Reading a nanobody interface on an OB-fold protein

A tyrosine one residue from the end of the chain was the most distinctive feature of this site. It lay in the tail of the target, an OB-fold nucleic acid binding domain-containing protein from Paracoccaceae, beside a surface of strands and loops rich in acidic side chains. The binder was a nanobody. All structures and effects described here came from computation, and none was measured in the laboratory.

Target sequence: MKKAILTSLSLAFPGMAFANLTIADLQPETQVTISGIVDRITDEDTFVLRDDSGEVEIYLGPNLVPVAVGSAVTVSGIVDDGLKLEIYAQSLETSEGETFTFQHDYN

Starting nanobody: QVQLVESGGGLVQAGGSLRLSCTASGYSIRYFIMAWYRQAPGKERELVAAISRLGDTKYADSVKGRFTISRDNTKNTVSLQMDSLKPEDTAVYYCNARTYDVENFTPLDFWGQGTQVTVSS

Structure prediction before any mutation:
């Protein structure tokens, strides 16, 4: 049984130095861990993640979306800005602690 | 490996039209951002049009309203419809497929060999 590592999110406050990564903070060509709600599934391998700051497309490579719309998830992956901002997901963790990993192998 | 082969280039008079096609083999294009680039003699290769896996498009300002990129995942092809061609569109046109190598944190680009488009005045 695999144990998930939960990444805590918190807002940055005046006088408190604690960074909280939001969708609006994403930068191209960085590896990130970000949390939100599955807003909609746009293809068998692609969904939109939403938080209070915005939304971003999550691409799983040649892997099926393993969660339902409305699920709270934490996604780890690489931000790309090839045409529009999206995350190439390496892994996904559910609020129940279930972890999925994704290979992007096209050979 | 994905392999890309362009076709549809040739000689055309100004004001004419051409349709370029790029056929992929080795993997489905559904997993790639597809694009057309061009390179004229003495110039750097430039983006002409791109289309996302989900169909969103982007065009160079110089071709907006004249060129249309499309993809057909069932035929494993991406096309560029080029209307109202100008001599300035003369170039070698290259098909590009792009994804990301998440294991090595690098972009992956695959290129065709190119097809010549010549627009005479």
């Amino acid at each position: 049984m695999k144990k998930a590592i939960l990444t805590s999110l918190s807002l940055a406050f005046p006088g408190m130095a604690f960074a909280n990564l939001t969708i609006a903070d994403l930068q191209p060509e960085t590896q990130v861990t970000i949390s939100g709600i599955v807003d909609r599934i746009t293809d068998e391998d692609t969904f939109v993640l939403r938080d209070d700051s915005g939304e971003v497309e999550i691409y799983l490579g040649p892997n099926l979306v393993p969660v339902a719309v409305g699920s709270a998830v934490t996604v780890s992956g690489i931000v790309d800005d090839g045409l529009k901002l999206e995350i190439y997901a390496q892994s996904l963790e559910t609020s129940e602690g279930e972890t999925f990993t994704f290979q992007h192998d096209y050979n | 490996q994905v392999q890309l082969v362009e076709s549809g280039g040739g000689l055309v008079q100004a004001g004419g039209s051409l349709r370029l096609s790029c056929t992929a083999s080795g993997y489905s294009i559904r997993y790639f951002i597809m694009a057309w680039y061009r390179q004229a003699p003495g110039k750097e290769r430039e983006l002409v049009a791109a289309i996302s896996r989900l169909g969103d498009t982007k065009y160079a300002d110089s071709v907006k309203g004249r060129f249309t990129i499309s993809r057909d995942n069932t035929k494993n092809t991406v096309s560029l419809q080029m209307d109202s061609l100008k001599p300035e569109d003369t170039a070698v046109y290259y098909c590009n497929a792009r994804t990301y190598d998440v294991e090595n944190f690098t972009p992956l680009d695959f290129w065709g060999q190119g097809t010549q488009v010549t627009v005479s005045s």

Residues are numbered sequentially along each chain, without an antibody numbering scheme. In the starting model, binder CDR1 lay against the tail tyrosine, target Y106, and reached an acidic patch at target D43, E44 and D45. CDR2 met target Y59, L83, K84 and E86, while CDR3 covered target I78, D80 and Y88. Each round mutated the parent, meaning the best design so far, and was compared with it.

Round 1 tried L54I/Y100Q, and computed binding went down sharply. In the parent, CDR2 residue L54 had rested against target D43, and CDR3 residue Y100 against target I78, D80 and Y88. The variant could not be placed reliably, so its contacts were unknown. Glutamine lacks a broad ring to cover isoleucine and tyrosine, which may explain the loss, although L54I could have contributed.

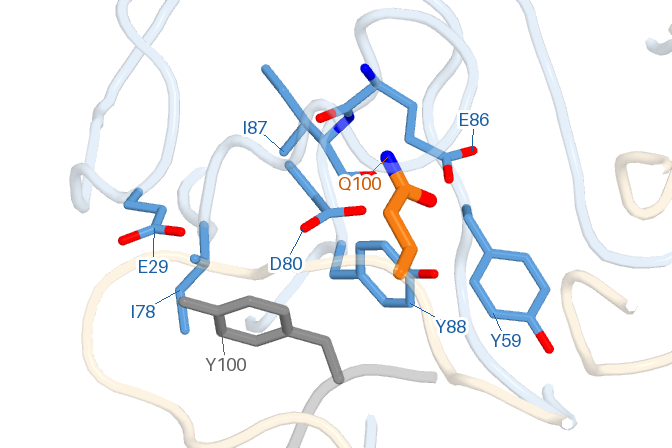
Y100Q overlaid on the parent's pose near target I78, D80 and Y88, with the old side chain gray, the new one orange and target residues blue. The close-ups each come from a single predicted structure, whose polar contacts are dashed; the text follows the consensus of the predictions, so the two can differ.

In round 2, L54A/F105R gave a predicted gain. The small binder A54 no longer held on to target D43. In CDR3, F105 had lain across target E29, T30, Q31 and I78, whereas R105 kept the I78 contact and hydrogen-bonded to Q31. The backbone of binder Y100 gained a hydrogen bond to target Y106, though CDR1 lost some contacts, including R30's salt bridge to target D43. Taking a greasy leucine away from a carboxylate may have helped, but neither mutation was tested alone. This became the parent.

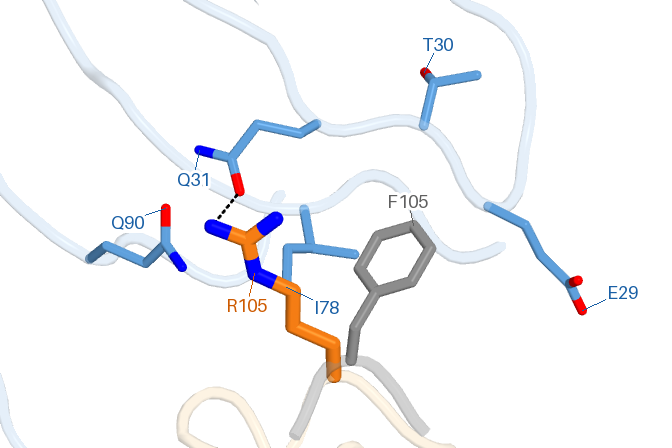
F105R with target E29, T30, Q31 and I78.

R53H/D56E/Y100N, in round 3, was predicted to be very damaging. R53 in CDR2 had lain against target Y59, formed a salt bridge with E86 and hydrogen-bonded to Y88. Histidine is shorter and mostly uncharged, so it probably could not do all this. Binder N100 also lacked the aromatic ring, while D56 had only grazed target L83. No dependable pose emerged.

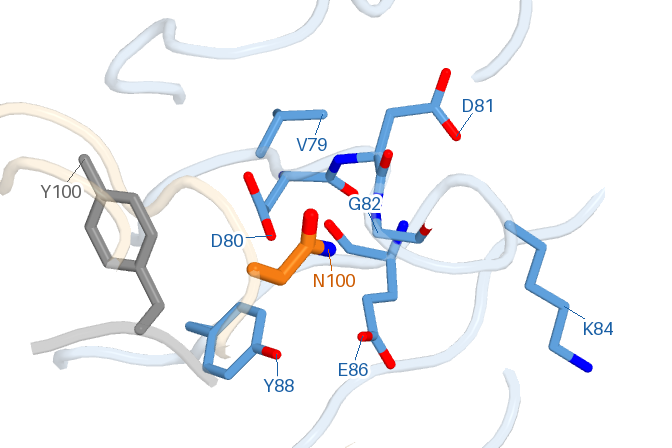
Y100N overlaid on the parent's pose near target D80, E86 and Y88.

With T99M/R105F in round 4, computed binding went up. In CDR3, M99 gave up threonine's hydrogen bond to target Y106 but still packed against it, as suits a flexible, nonpolar side chain beside a ring. The restored binder F105 kept target I78 and lost the hydrogen bond to Q31. Binder Y100 switched its backbone hydrogen bond from target Y106 to Y88, and binder P107 settled against target E29. Nonpolar packing seemed to serve at least as well as the lost bonds. The new parent carried L54A/T99M relative to the start.

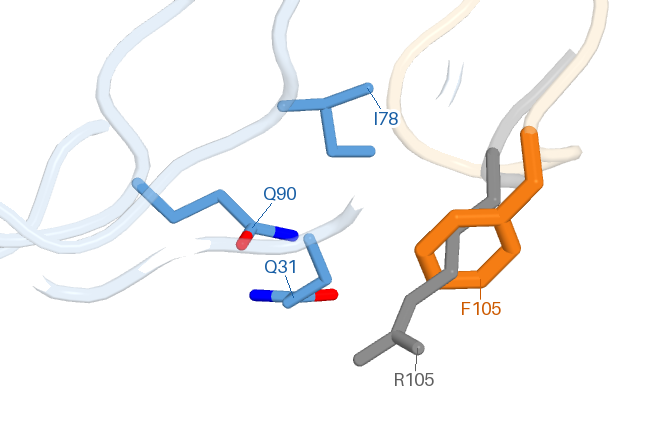
R105F with target Q31, I78 and Q90.

Round 5 brought Y31I/S52F/D56W and a large predicted loss. Y31 in CDR1 had packed on target P62 and Y106. In CDR2, S52 and D56 had only brushed the target loop bearing L83 and K84. Two bulky rings may have crowded that loop, but without a trustworthy model this remained a guess.

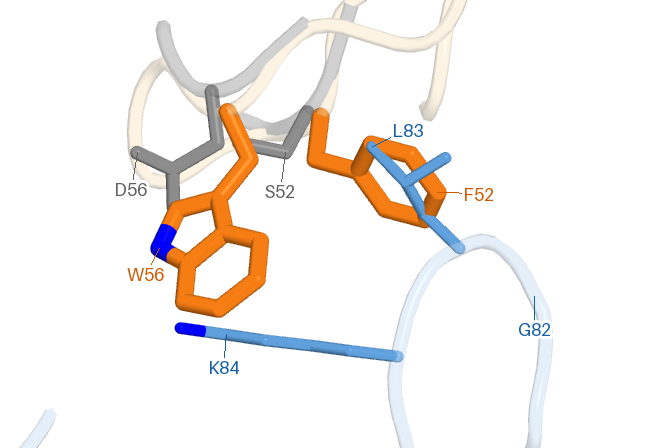
D56W and S52F overlaid on the parent's pose near target G82, L83 and K84.

Y31V/S52A/R98F followed in round 6 and was expected to hurt badly. Smaller side chains replaced binder Y31, next to target P62 and Y106, and binder S52, at the edge of target L83. R98 in CDR3 had formed a salt bridge with target D80 and packed on G82. The variant's pose was uncertain, but phenylalanine cannot pair with a carboxylate, making R98F a plausible cause.

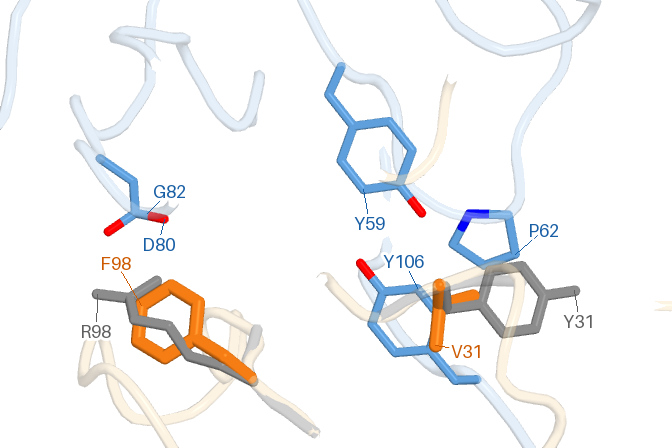
R98F and Y31V overlaid on the parent's pose near target P62, D80, G82 and Y106.

Round 7 tested R98A/P107R, and computed binding went down. Binder A98 made no lasting contact with the target. Binder R107 took over the salt bridge to target D80, giving up proline's contact with E29, and binder Y27 moved its packing from target N107 to Y106. Supplying the charge from elsewhere in CDR3 apparently did not fully replace the original arrangement.

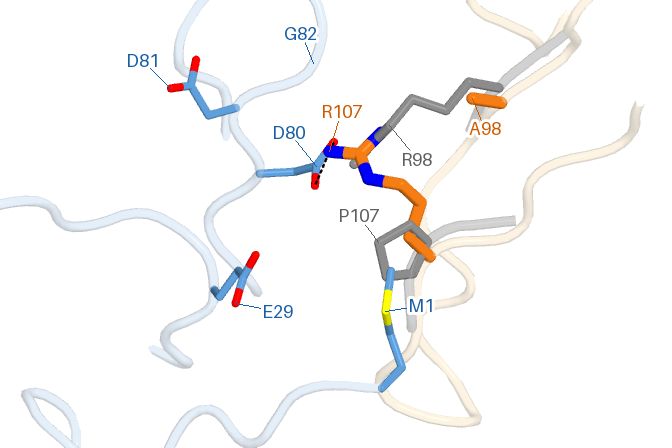
P107R and R98A with target E29, D80 and G82.

For R53Q/V102I in round 8, the prediction was a large loss. Glutamine could still donate hydrogen bonds, but lacked the charge with which binder R53 had paired with target E86. V102 in CDR3 had fitted against target Y88, Q90 and H104, where an extra carbon might have been awkward. No reliable pose was available to separate these explanations.

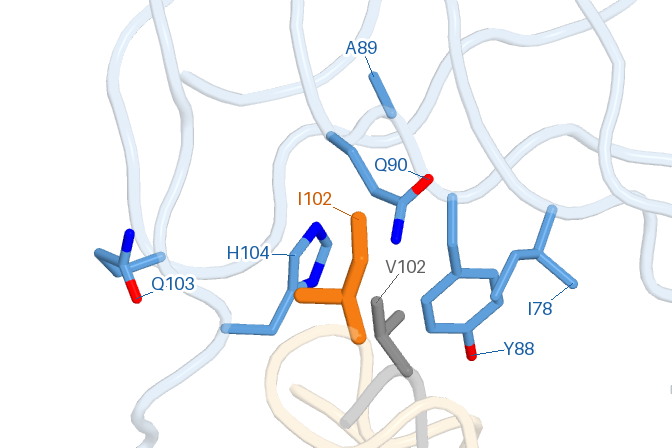
V102I overlaid on the parent's pose near target Y88, Q90 and H104.

In round 9, Y27F/I33L/R53L sent computed binding far down. In CDR1, Y27 had hydrogen-bonded to target N107, and I33 had packed on target G82 and L83. The first mutation removed a hydroxyl and the second moved a branch point. The more drastic R53L left no polar group for target E86 or Y88 and was the likeliest cause, though the complex could not be modelled with confidence.

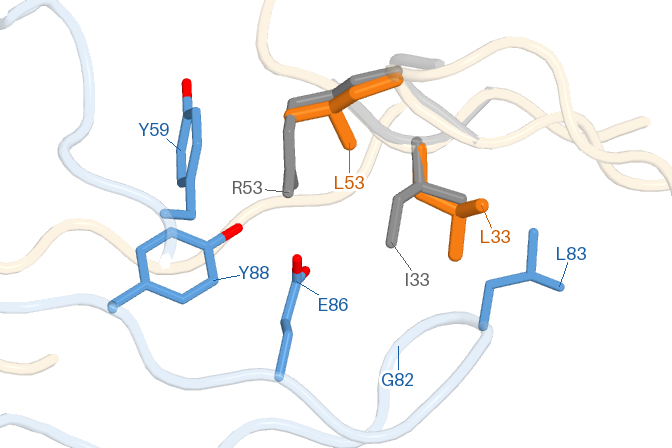
I33L and R53L overlaid on the parent's pose near target Y59, G82, L83, E86 and Y88.

Y31P/R98K, in round 10, was predicted to be strongly damaging. The nanobody shifted on the target. Binder P31 kept target Y106, lost P62 and made a backbone hydrogen bond to Y88, while binder R53 lost its own bond to that residue. Despite its positive charge, binder K98 did not maintain contact with target D80. Arginine's reach and flat, forked tip may have mattered, or proline may have displaced the loops.

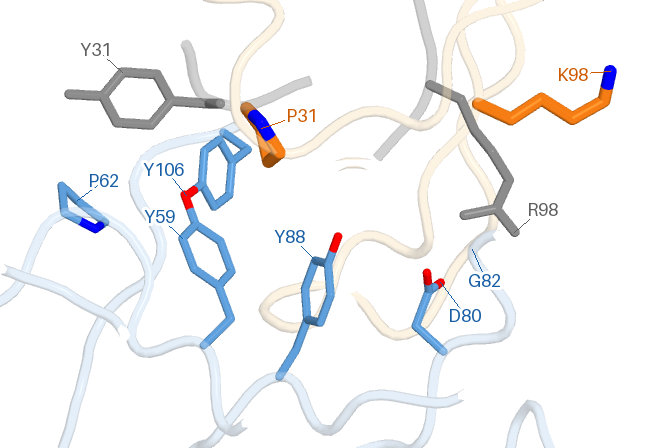
Y31P and R98K with target P62, D80, Y88 and Y106.

Round 11 combined R53M/D56N/Y100D, for a steep predicted loss. Methionine offered length but no charge for target E86, and binder D56 had been only lightly engaged with target L83 and K84. Binder D100 would have put a negative charge beside target D80, in place of the ring covering I78 and Y88. Repulsion was plausible, but there was no credible pose in which to check it.

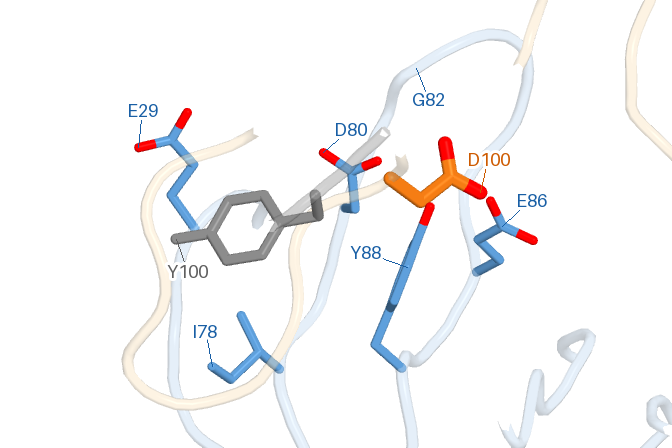
Y100D overlaid on the parent's pose near target I78, D80, E86 and Y88.

R53M/Y100L/P107G was expected to hurt severely in round 12. The arginine facing target E86 was again missing. Binder L100 was hydrophobic but lacked a flat face for target I78 and Y88, and glycine probably loosened CDR3 where proline had touched target E29. The pose was too uncertain to show whether leucine alone would have served.

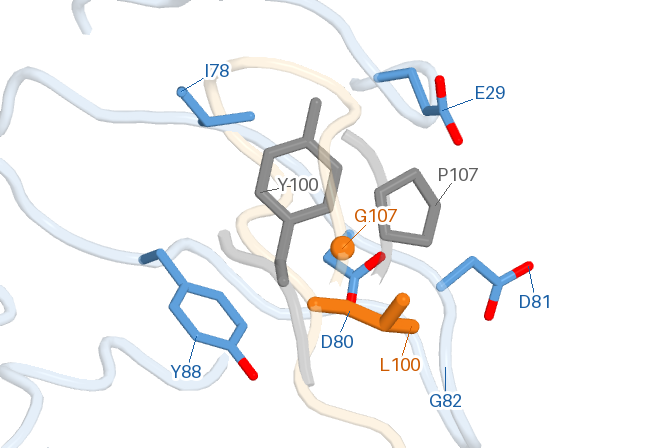
Y100L and P107G overlaid on the parent's pose near target E29, I78, D80 and Y88.

After M99S/V102K in round 13, computed binding fell a long way. Binder S99 hydrogen-bonded to target Y106 but lost methionine's packing. Binder K102 touched only target H104, abandoning Y88 and Q90, and binder I33 and R98 both came away from target G82. Polar side chains appeared to be poor substitutes for close nonpolar packing at one or both positions.

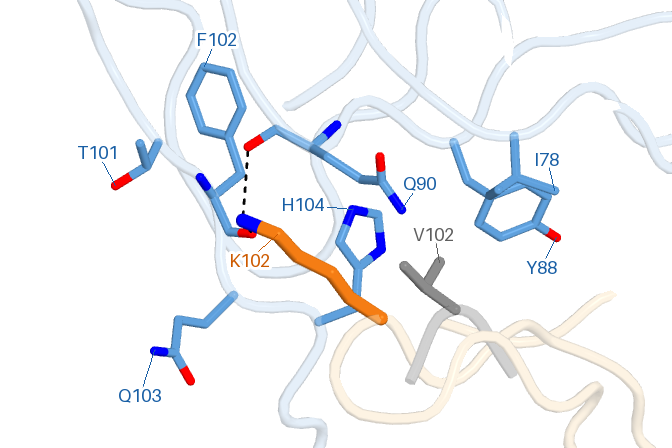
V102K with target Y88, Q90 and H104.

Round 14 paired M99T/Y100F and produced a large predicted loss. Binder T99 only skimmed target Y88 and Y106. Binder F100 still covered target I78, D80 and Y88, though its backbone hydrogen bond to Y88 was gone. Binder Y27 also lost target N107, and binder P107 lost target E29. Since the ring's packing survived and the backbone bond did not involve the hydroxyl, removing methionine seemed the likelier cause.

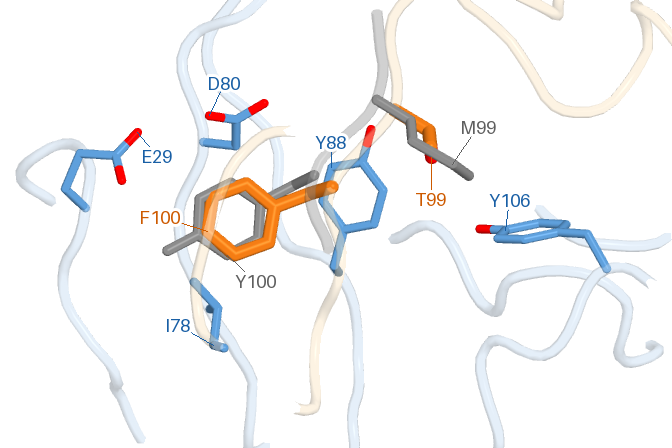
Y100F and M99T with target I78, D80, Y88 and Y106.

In round 15, Y27K/R30T/I51P was predicted to be highly damaging. It replaced binder Y27, which had held target N107, and binder R30, which had formed salt bridges with target E44 and D45. I51 had scarcely reached target L83, but proline could have distorted the strand leading into CDR2. With no convincing pose, the contacts could not settle the cause.

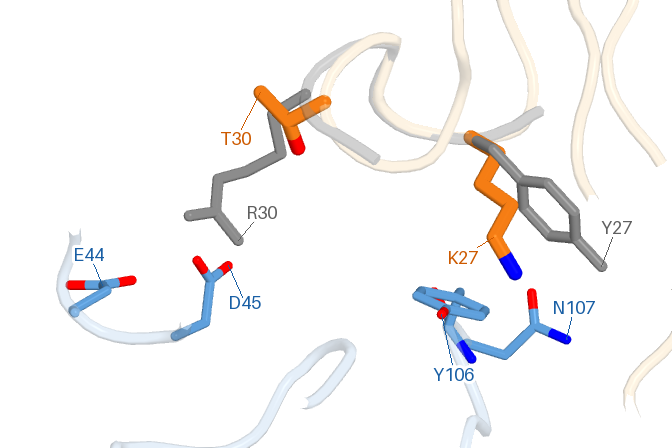
R30T and Y27K overlaid on the parent's pose near target E44, D45, Y106 and N107.

Round 16 introduced Y27T/Y31V/Y100F, and computed binding went up. Binder T27 hydrogen-bonded to the backbone of target Y106, replacing the contacts with N107, and V31 still packed on target P62 and Y106. Binder F100 kept both its packing and the backbone bond to target Y88. Binder V2, F32 and L108 closed in on target Y106, while binder R30 lost its salt bridge to target E44. Smaller CDR1 side chains may have made room around the tail tyrosine. Y31V and Y100F had each appeared in an earlier predicted loss, a reminder that a combination's result cannot be assigned to each member. All three mutations were kept.

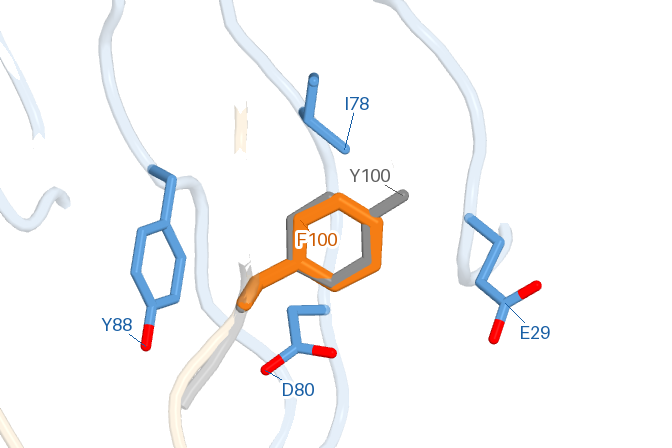
Y100F with target E29, I78, D80 and Y88.

The round 16 design was the best overall. It carried Y27T/Y31V/L54A/T99M/Y100F, had a confidently modelled interface, and showed a large predicted gain over the start.

Final nanobody: QVQLVESGGGLVQAGGSLRLSCTASGTSIRVFIMAWYRQAPGKERELVAAISRAGDTKYADSVKGRFTISRDNTKNTVSLQMDSLKPEDTAVYYCNARMFDVENFTPLDFWGQGTQVTVSS

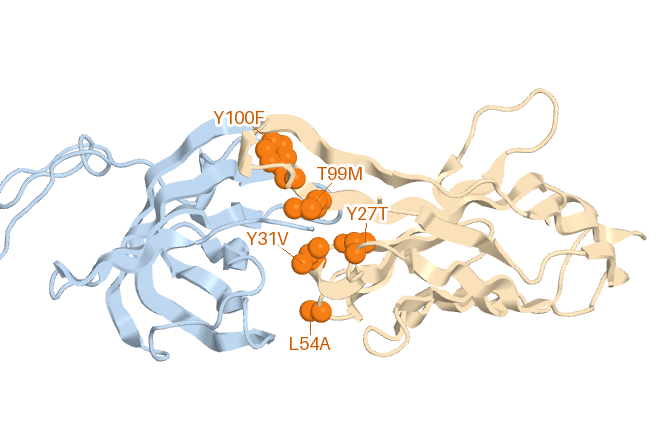
The whole final complex, with the target pale blue, the binder pale orange and side chains that differ from the start as orange spheres.

The predictions favored a binder that surrounded target Y106 with nonpolar side chains, here V2, V31, F32, M99, L108 and F110, with T27 bonding to its backbone. They favored an aromatic ring at binder position 100 over target I78 and Y88, with no need for a hydroxyl, supported by a compact V102 and by F105 against target I78. They also favored arginines at binder positions 53 and 98, facing target E86 and D80. Every variant lacking either had lower computed binding, although each carried other mutations too. Alanine sufficed at binder position 54, and the salt bridges from binder R30 seemed less important. The changes to avoid, on these predictions, were replacing either key arginine, small polar or acidic residues at position 100, a shorter side chain at 99, lysine at 102 and, more tentatively, bulky rings in CDR2 or new prolines at 31 and 51.